# A minibinder against THAP domain-containing protein 1

The binder covers a mixed helix-and-loop surface of THAP domain-containing protein 1 from Pseudocrenilabrinae, where aromatic side chains lie alongside several arginines. All structures and binding outcomes here come from computational prediction, not measurement.

Target sequence: MDRTCCVVGCNVRSHDREGKKLDNGLSFHRFPSWRQREGSHVSDSTKQRRQAWIAAVRRADIEFSAIPSFLLVCSRHFLSGEF

Starting binder: MSKVLKEFREELKKLLKEAGSKSSEEAVKEGDKIYDKALKNNKVSEEMQIKMTLAMGFFETIVDDMQN

Structure prediction before any mutation:
């Protein structure tokens, strides 16, 4: 399954132009969930994390309450700490 | 400063290795404890706190992906 990182300016992909999976050690992940039913501390913390990702990705089309499941961020940003 | 972020990420990576034996709720709560402790025990700039928050987001979504 082809995946691309949705961070503006990131060109990381899961497959090359010929459809071959790239062996780059990276994974692709959905936006963090807002966990509302596990207490106020967890709710506040998970909300902050989801908001931080939305801000870091710098796309104008992302709604906090409805992020499409195909929007993924690659693990390069976890390793580098840079979005 | 970068040492604080480095150590924080290494603690999260260690917890990820153990996450398969826990519920995602339990793993996230343990990650939260590591995050809160790091903020309490260190002088963390606003820029560093943002990077730690982004890393916690990765930890949470990786944990969720392990359960699915």
């Amino acid at each position: 399954m082809d995946r691309t990182c949705c961070v503006v300016g990131c060109n990381v992909r899961s497959h090359d132009r010929e459809g071959k999976k790239l062996d780059n050690g990276l994974s692709f992940h959905r936006f963090p969930s807002w966990r509302q039913r596990e207490g106020s501390h967890v709710s506040d913390s998970t909300k902050q994390r989801r908001q931080a990702w939305i801000a870091a990705v710098r796309r104008a089309d992302i709604e906090f309450s409805a992020i499409p499941s195909f929007l993924l961020v690659c693990s390069r940003h976890f390793l580098s700490g840079e979005f | 400063m970068s040492k604080v972020l480095k150590e924080f990420r290494e603690e999260l990576k260690k917890l990820l290795k153990e996450a398969g034996s826990k519920s995602s709720e339990e793993a996230v709560k343990e990650g939260d404890k590591i995050y809160d402790k790091a903020l309490k025990n260190n002088k963390v700039s606003e820029e560093m706190q943002i990077k730690m928050t982004l890393a916690m987001g990765f930890f949470e979504t990786i944990v969720d992906d392990m359960q699915n």

The binder has three helices, and every change is made in the binder, on the best design so far.

## 1. p.Asp32Tyr

Asp32, in helix 2, forms a salt bridge with the target's Arg49. It seems from the prediction that p.Asp32Tyr binds far less strongly than the starting design. No reliable pose emerges, perhaps because the ring is too bulky here. The change is dropped.

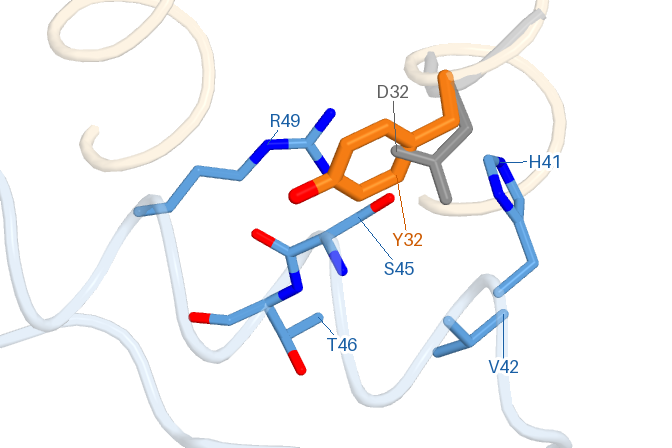
p.Asp32Tyr overlaid on the earlier pose near target Ser45 and Arg49, with the old side chain gray, the new one orange and target residues blue. Throughout, dashed lines are the polar contacts of just the one model drawn; the text follows the consensus of the predictions, so the two can differ.

## 2. p.Ile62Ala

Ile62, in helix 3, rests against the target's His29. The model suggests that p.Ile62Ala lowers affinity. Alanine hardly reaches His29 and is likely too short to cover its ring. Isoleucine stays.

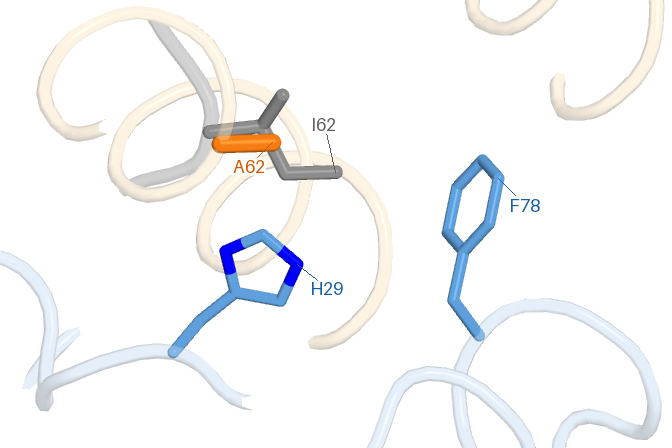
p.Ile62Ala with target His29 and Phe78.

## 3. p.Val28Ala and p.Ile62Met

Val28, in helix 2, lies against the target's Arg35, and Ile62 against its His29. Together, the changes appear to improve predicted binding, and both are kept. Ala28 only grazes Arg35, while Met62 spans His29 and target Phe78. That longer reach may help, but this step cannot separate the two changes.

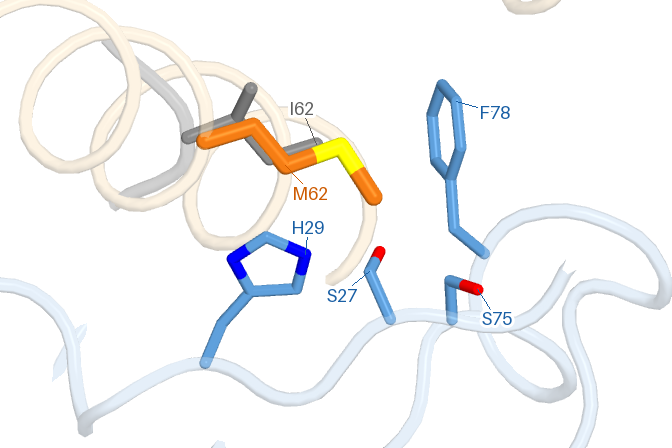
p.Ile62Met with target His29, Ser75 and Phe78.

## 4. p.Asp32Asn

Asp32 pairs with the target's Arg49. For p.Asp32Asn, we'd expect binding on par with the best design so far. A hydrogen bond to Arg49 replaces the salt bridge, suggesting that the charge is dispensable. Aspartate stays.

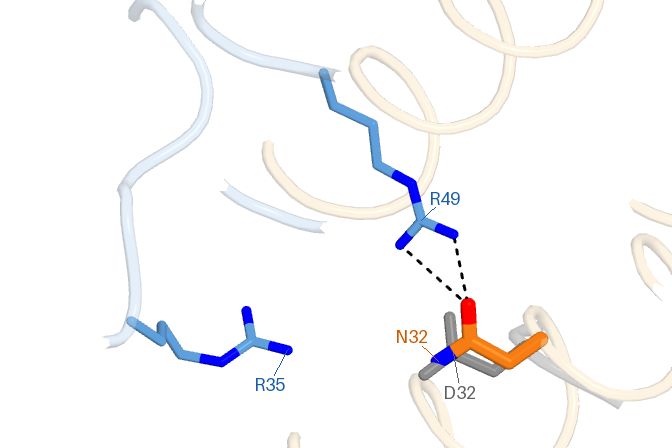
p.Asp32Asn with target Arg35 and Arg49.

## 5. p.Glu60Tyr and p.Met62Leu

In helix 3, Glu60 forms salt bridges with the target's Arg35 and Arg49, and Met62 contacts its His29 and Phe78. With both changes, predicted binding probably deteriorates sharply, and neither is kept. There is no dependable pose. Losing an acid between two arginines is a plausible cause, though Leu62 may contribute.

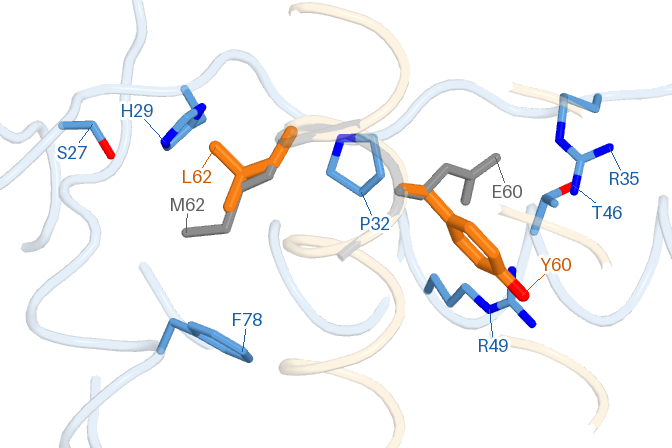
p.Glu60Tyr and p.Met62Leu overlaid on the earlier pose, with target His29, Arg35, Arg49 and Phe78.

## 6. p.Ala55Leu

Ala55, in helix 3, touches the target's Phe78. The prediction for p.Ala55Leu is a probable improvement, and it is carried forward. Leucine also meets Phe78, likely burying more of the ring, and binder Arg9 gains contact with target Leu79.

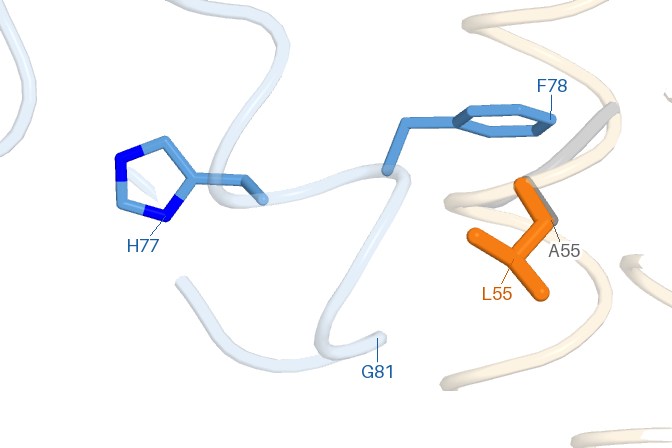
p.Ala55Leu with target His77, Phe78 and Gly81.

## 7. p.Ala28Val

Ala28 just brushes the target's Arg35. It seems that the modelled p.Ala28Val variant binds less strongly than the best design so far. Valine only skims target Arg35 and Arg49, and binder Leu16 loses target Phe78. These contacts offer no clear explanation. Alanine stays.

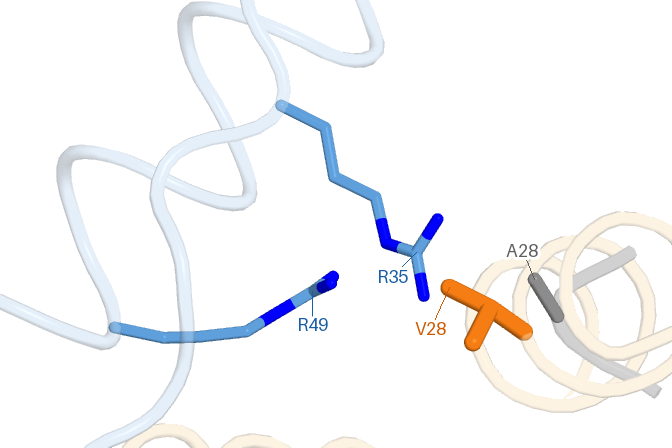
p.Ala28Val with target Arg35 and Arg49.

## 8. p.Asp32Asn

Asp32 still pairs with the target's Arg49, now in a binder carrying Leu55. The model suggests that p.Asp32Asn leaves affinity about where it was. The amide hydrogen-bonds to target Ser45 and Arg49, which may offset the lost salt bridge. The change is not adopted.

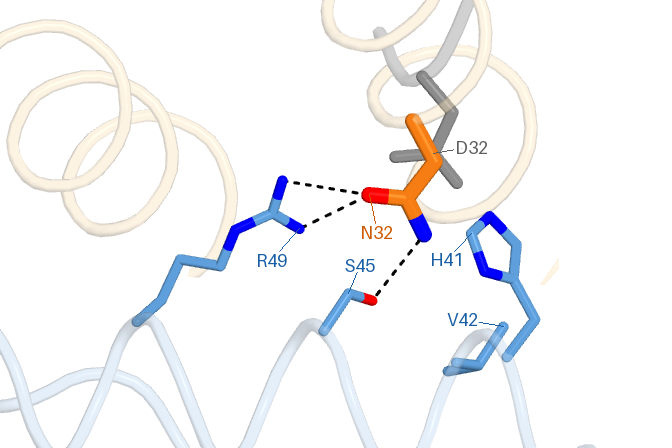
p.Asp32Asn with target His41, Ser45 and Arg49.

## 9. p.Leu5Tyr

Leu5, in helix 1, makes glancing contact with the target's Gly81. p.Leu5Tyr appears to impair predicted binding and is dropped. Tyrosine hydrogen-bonds to the backbone of target Phe78 and Gly81, but binder Leu12 and Leu16 lose Phe78. The new bonds may not repay that lost hydrophobic packing.

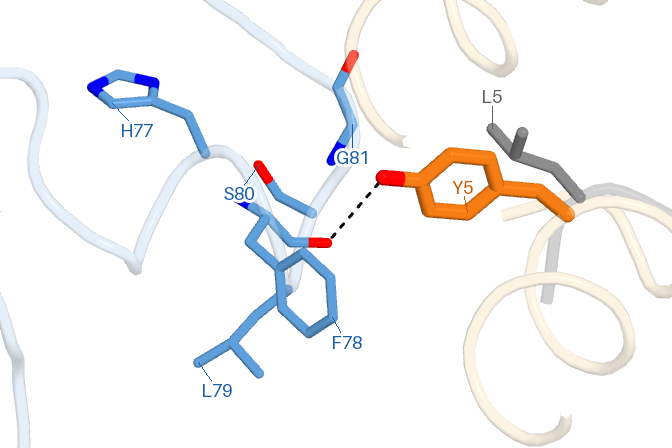
p.Leu5Tyr with the target stretch from His77 to Gly81.

## 10. p.Phe58Val

Phe58, in helix 3, starts out nestled among target residues including His29, Trp53, Ser75, Phe78 and Phe83. For p.Phe58Val, we'd expect weaker binding than the best design so far. Valine still touches those aromatic residues, but loses Ser75 and its neighbors, and the pose shifts. It probably underfills the site, and phenylalanine stays.

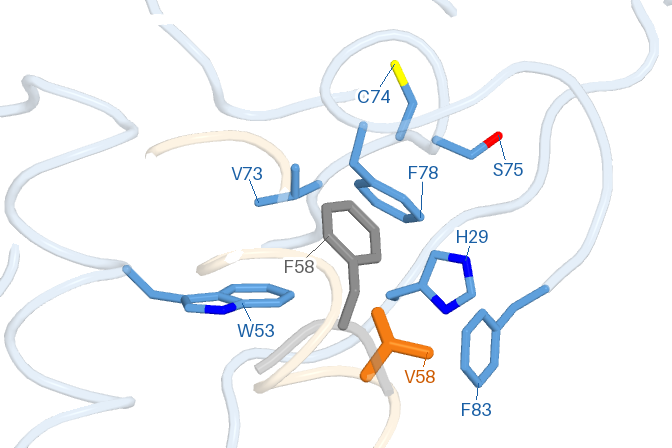
p.Phe58Val with target His29, Trp53, Ser75, Phe78 and Phe83.

## 11. p.Arg9Met and p.Ala28Glu

Arg9, in helix 1, lies against the target's Phe78 and Leu79 and hydrogen-bonds to the Leu79 backbone. Ala28 grazes target Arg35. With both changes, modelled binding probably deteriorates, so neither is kept. Glu28 gains a salt bridge with Arg35, while Met9 retains only packing against Leu79. The lost backbone bond may outweigh the new charge pair, though neither change is tested alone.

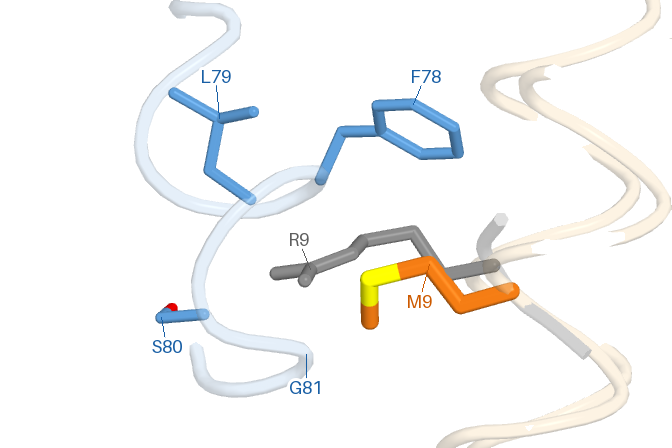
p.Arg9Met with the target stretch from Phe78 to Gly81.

## 12. p.Leu16Tyr and p.Thr53Phe

Leu16, in helix 1, contacts the target's Phe78, and Thr53, in helix 3, its Gln48 and Arg49. The prediction for the pair is a probable large impairment, and both are dropped. Tyr16 has no lasting target contact, and Phe53 keeps only Gln48. Either ring may fit poorly where the smaller residue sat.

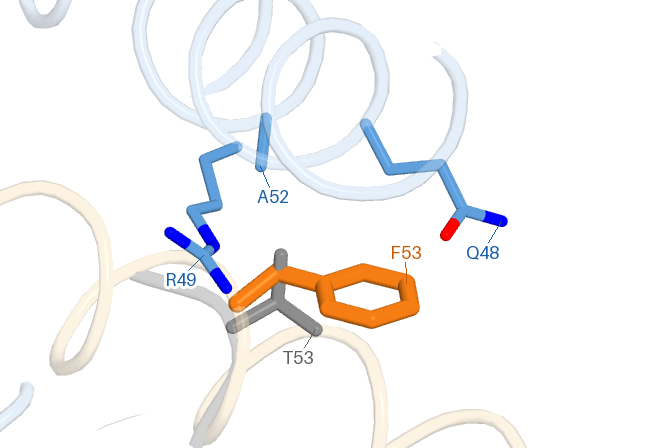
p.Thr53Phe with target Gln48, Arg49 and Ala52.

## 13. p.Lys13Phe, p.Ala28Val, p.Asp32Asn and p.Met62Ile

Lys13, in helix 1, touches the target's Phe78. Ala28 brushes its Arg35, Asp32 pairs with its Arg49, and Met62 spans its His29 and Phe78. It seems from the prediction that this variant binds more strongly than the best design so far, and all four changes are kept.

Val28 now packs against Arg35, Asn32 touches target His41 and hydrogen-bonds to Ser45 and Arg49, and Ile62 rests on His29. Phe13 has no consistent target contact. No single change can take the credit. Alone, Val28 was unfavorable and Asn32 neutral, so their effects may depend on the rest of the binder.

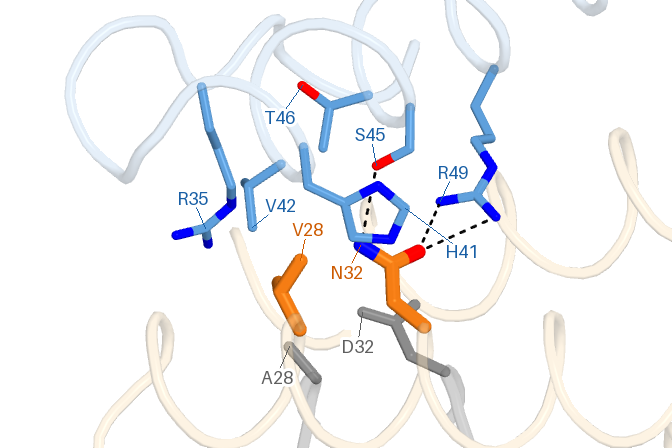
p.Asp32Asn and p.Ala28Val with target Arg35, His41, Ser45 and Arg49.

## 14. p.Asn32Pro, p.Tyr35Leu, p.Lys51Phe and p.Ile62Val

In helix 2, Asn32 bonds to the target's Ser45 and Arg49, and Tyr35 grazes that arginine. In helix 3, Lys51 pairs with target Glu82 and Ile62 contacts target His29. The model suggests that these changes leave affinity far lower, and all are dropped.

The pose shifts, with Pro32 and Leu35 losing steady contact, Phe51 meeting target Gly81 and Val62 scarcely reaching His29. Proline may distort helix 2, but the lost polar contacts could matter as much.

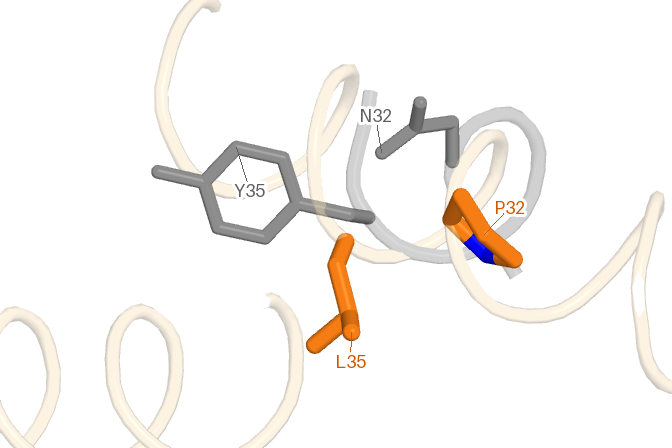
p.Asn32Pro and p.Tyr35Leu, with the old binder overlaid on the new pose and no target residue near enough to draw.

## 15. p.Glu25Val, p.Val28Ile, p.Phe58Met and p.Thr61Ser

In helix 2, Glu25 sits near the target's like-charged Glu38, and Val28 against its Arg35. In helix 3, Phe58 contacts target His29, Ser75 and Phe78. Thr61 packs against target His29, Pro32 and Trp53 and bonds to the Arg30 backbone. The combination appears to impair predicted binding and is dropped.

Val25 and Ile28 keep the same partners, but Met58 loses Ser75 and Ser61 retains only the hydrogen bond. Thinner packing along helix 3 may outweigh any relief from charge repulsion.

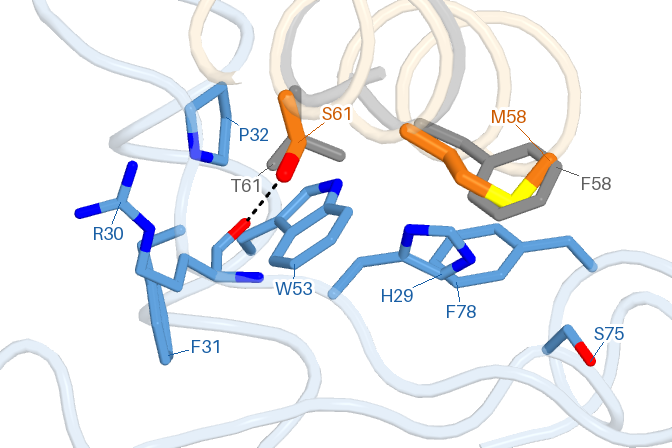
p.Phe58Met and p.Thr61Ser with target His29, Arg30, Pro32, Trp53 and Phe78.

## 16. p.Lys51Arg and p.Met56Val

In helix 3, Lys51 pairs with the target's Glu82, and Met56 lies against its Arg49. For this variant, we'd expect binding on par with the best design so far. Arg51 only skims target Gly81 and Glu82, while Val56 still meets Arg49, so the salt bridge may contribute little. Neither change is adopted.

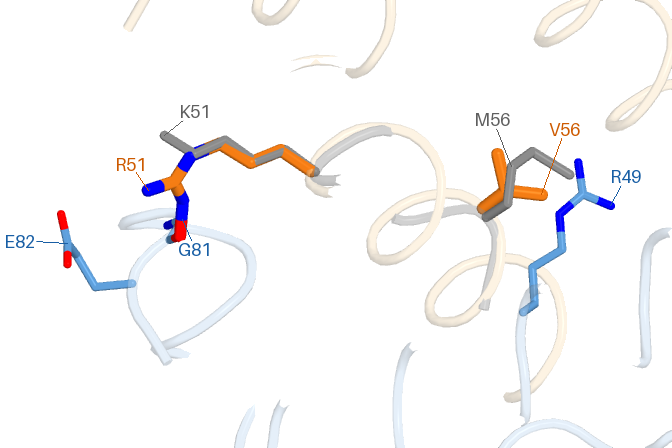
p.Lys51Arg and p.Met56Val with target Arg49, Gly81 and Glu82.

## 17. p.Phe58Ala

Phe58 sits against the target's His29, Ser75 and Phe78. With p.Phe58Ala, predicted binding probably deteriorates greatly. Alanine still touches His29 and Phe78 but likely leaves a cavity, and binder Arg9 loses its bonds to the target backbone. Phenylalanine stays.

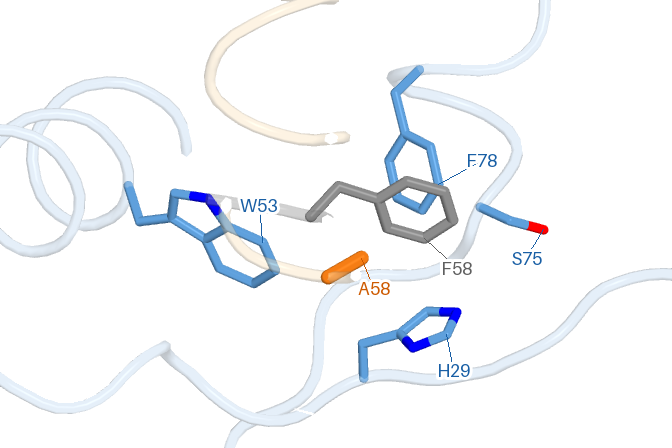
p.Phe58Ala with target His29, Trp53, Ser75 and Phe78.

## 18. p.Arg9Glu and p.Met56Arg

Arg9 hydrogen-bonds to the backbone of the target's Phe78 and Leu79, and Met56 contacts its Arg49. The prediction for the pair is a probable severe impairment, and both are dropped. No trustworthy pose results. Glutamate cannot donate those hydrogen bonds, and Arg56 may repel Arg49, so either could be responsible.

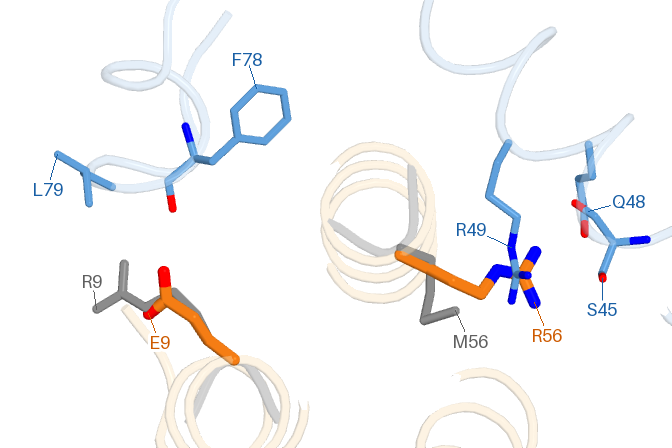
p.Arg9Glu and p.Met56Arg overlaid on the earlier pose, with target Arg49, Phe78 and Leu79.

## 19. p.Leu54Met, p.Met56Trp, p.Gly57Trp and p.Asp64Tyr

All four positions lie in helix 3. Leu54 packs among the target's Ala52, Trp53, Ala56 and Phe83, Met56 meets its Arg49, and Gly57 grazes its Pro32, Arg49 and Trp53. Asp64 bonds to target Ser33 and pairs with Arg35. It seems that the modelled variant binds far less strongly than the best design so far, and it is dropped.

The model finds no convincing pose. Crowding by the new rings is a likely cause, though the changes cannot be separated.

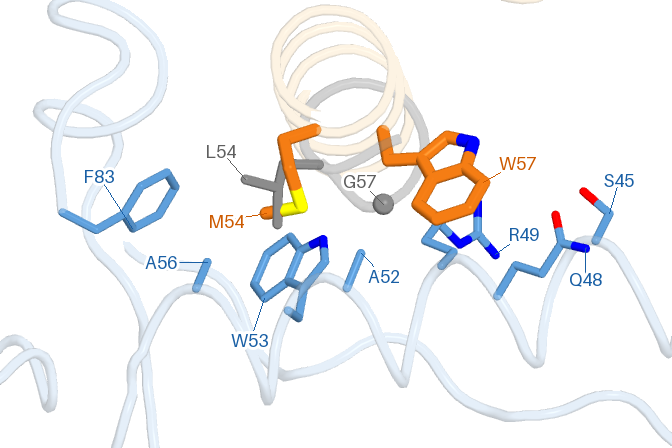
p.Leu54Met and p.Gly57Trp with target Arg49, Ala52, Trp53, Ala56 and Phe83.

## The best design and what the target favors

The best design comes from step 13 and differs from the start by p.Lys13Phe, p.Asp32Asn and p.Ala55Leu. It is predicted to bind far better than the start, with a confidently modelled interface.

Final binder: MSKVLKEFREELFKLLKEAGSKSSEEAVKEGNKIYDKALKNNKVSEEMQIKMTLLMGFFETIVDDMQN

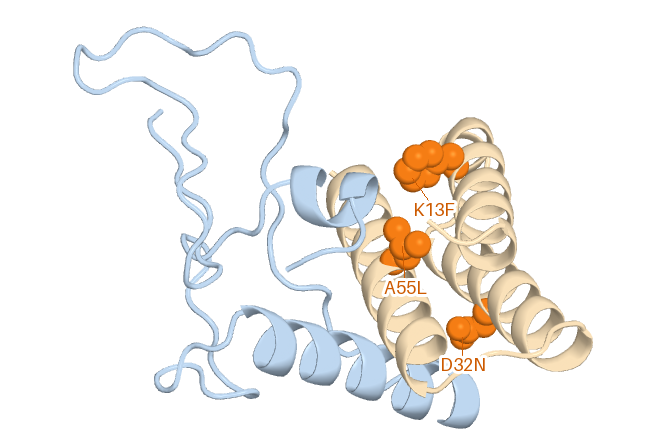
The final complex, with the target pale blue, the binder pale orange and side chains that differ from the start as orange spheres.

The predictions favor a closely fitted hydrophobic face on helix 3. Single changes support the binder's Phe58 against target His29 and Phe78, Leu55 against Phe78, and a side chain larger than alanine at position 62 against His29. Binder Leu54 and Thr61 complete this face beside target Trp53.

Around it, the favored design has acids at binder positions 60, 64 and 65, facing target Arg49, Arg35 and Arg30, while binder Arg9 donates hydrogen bonds to the target backbone. Support for these is less direct, coming from contacts and combined changes. Binder position 32 suits a compact polar residue, aspartate or asparagine, that can engage target Arg49.

The predictions argue against shrinking the binder's Phe58 or placing tyrosine at its positions 5 or 32. More tentatively, they disfavor proline in helix 2, a positive charge facing target Arg49, and extra aromatic bulk along helix 3.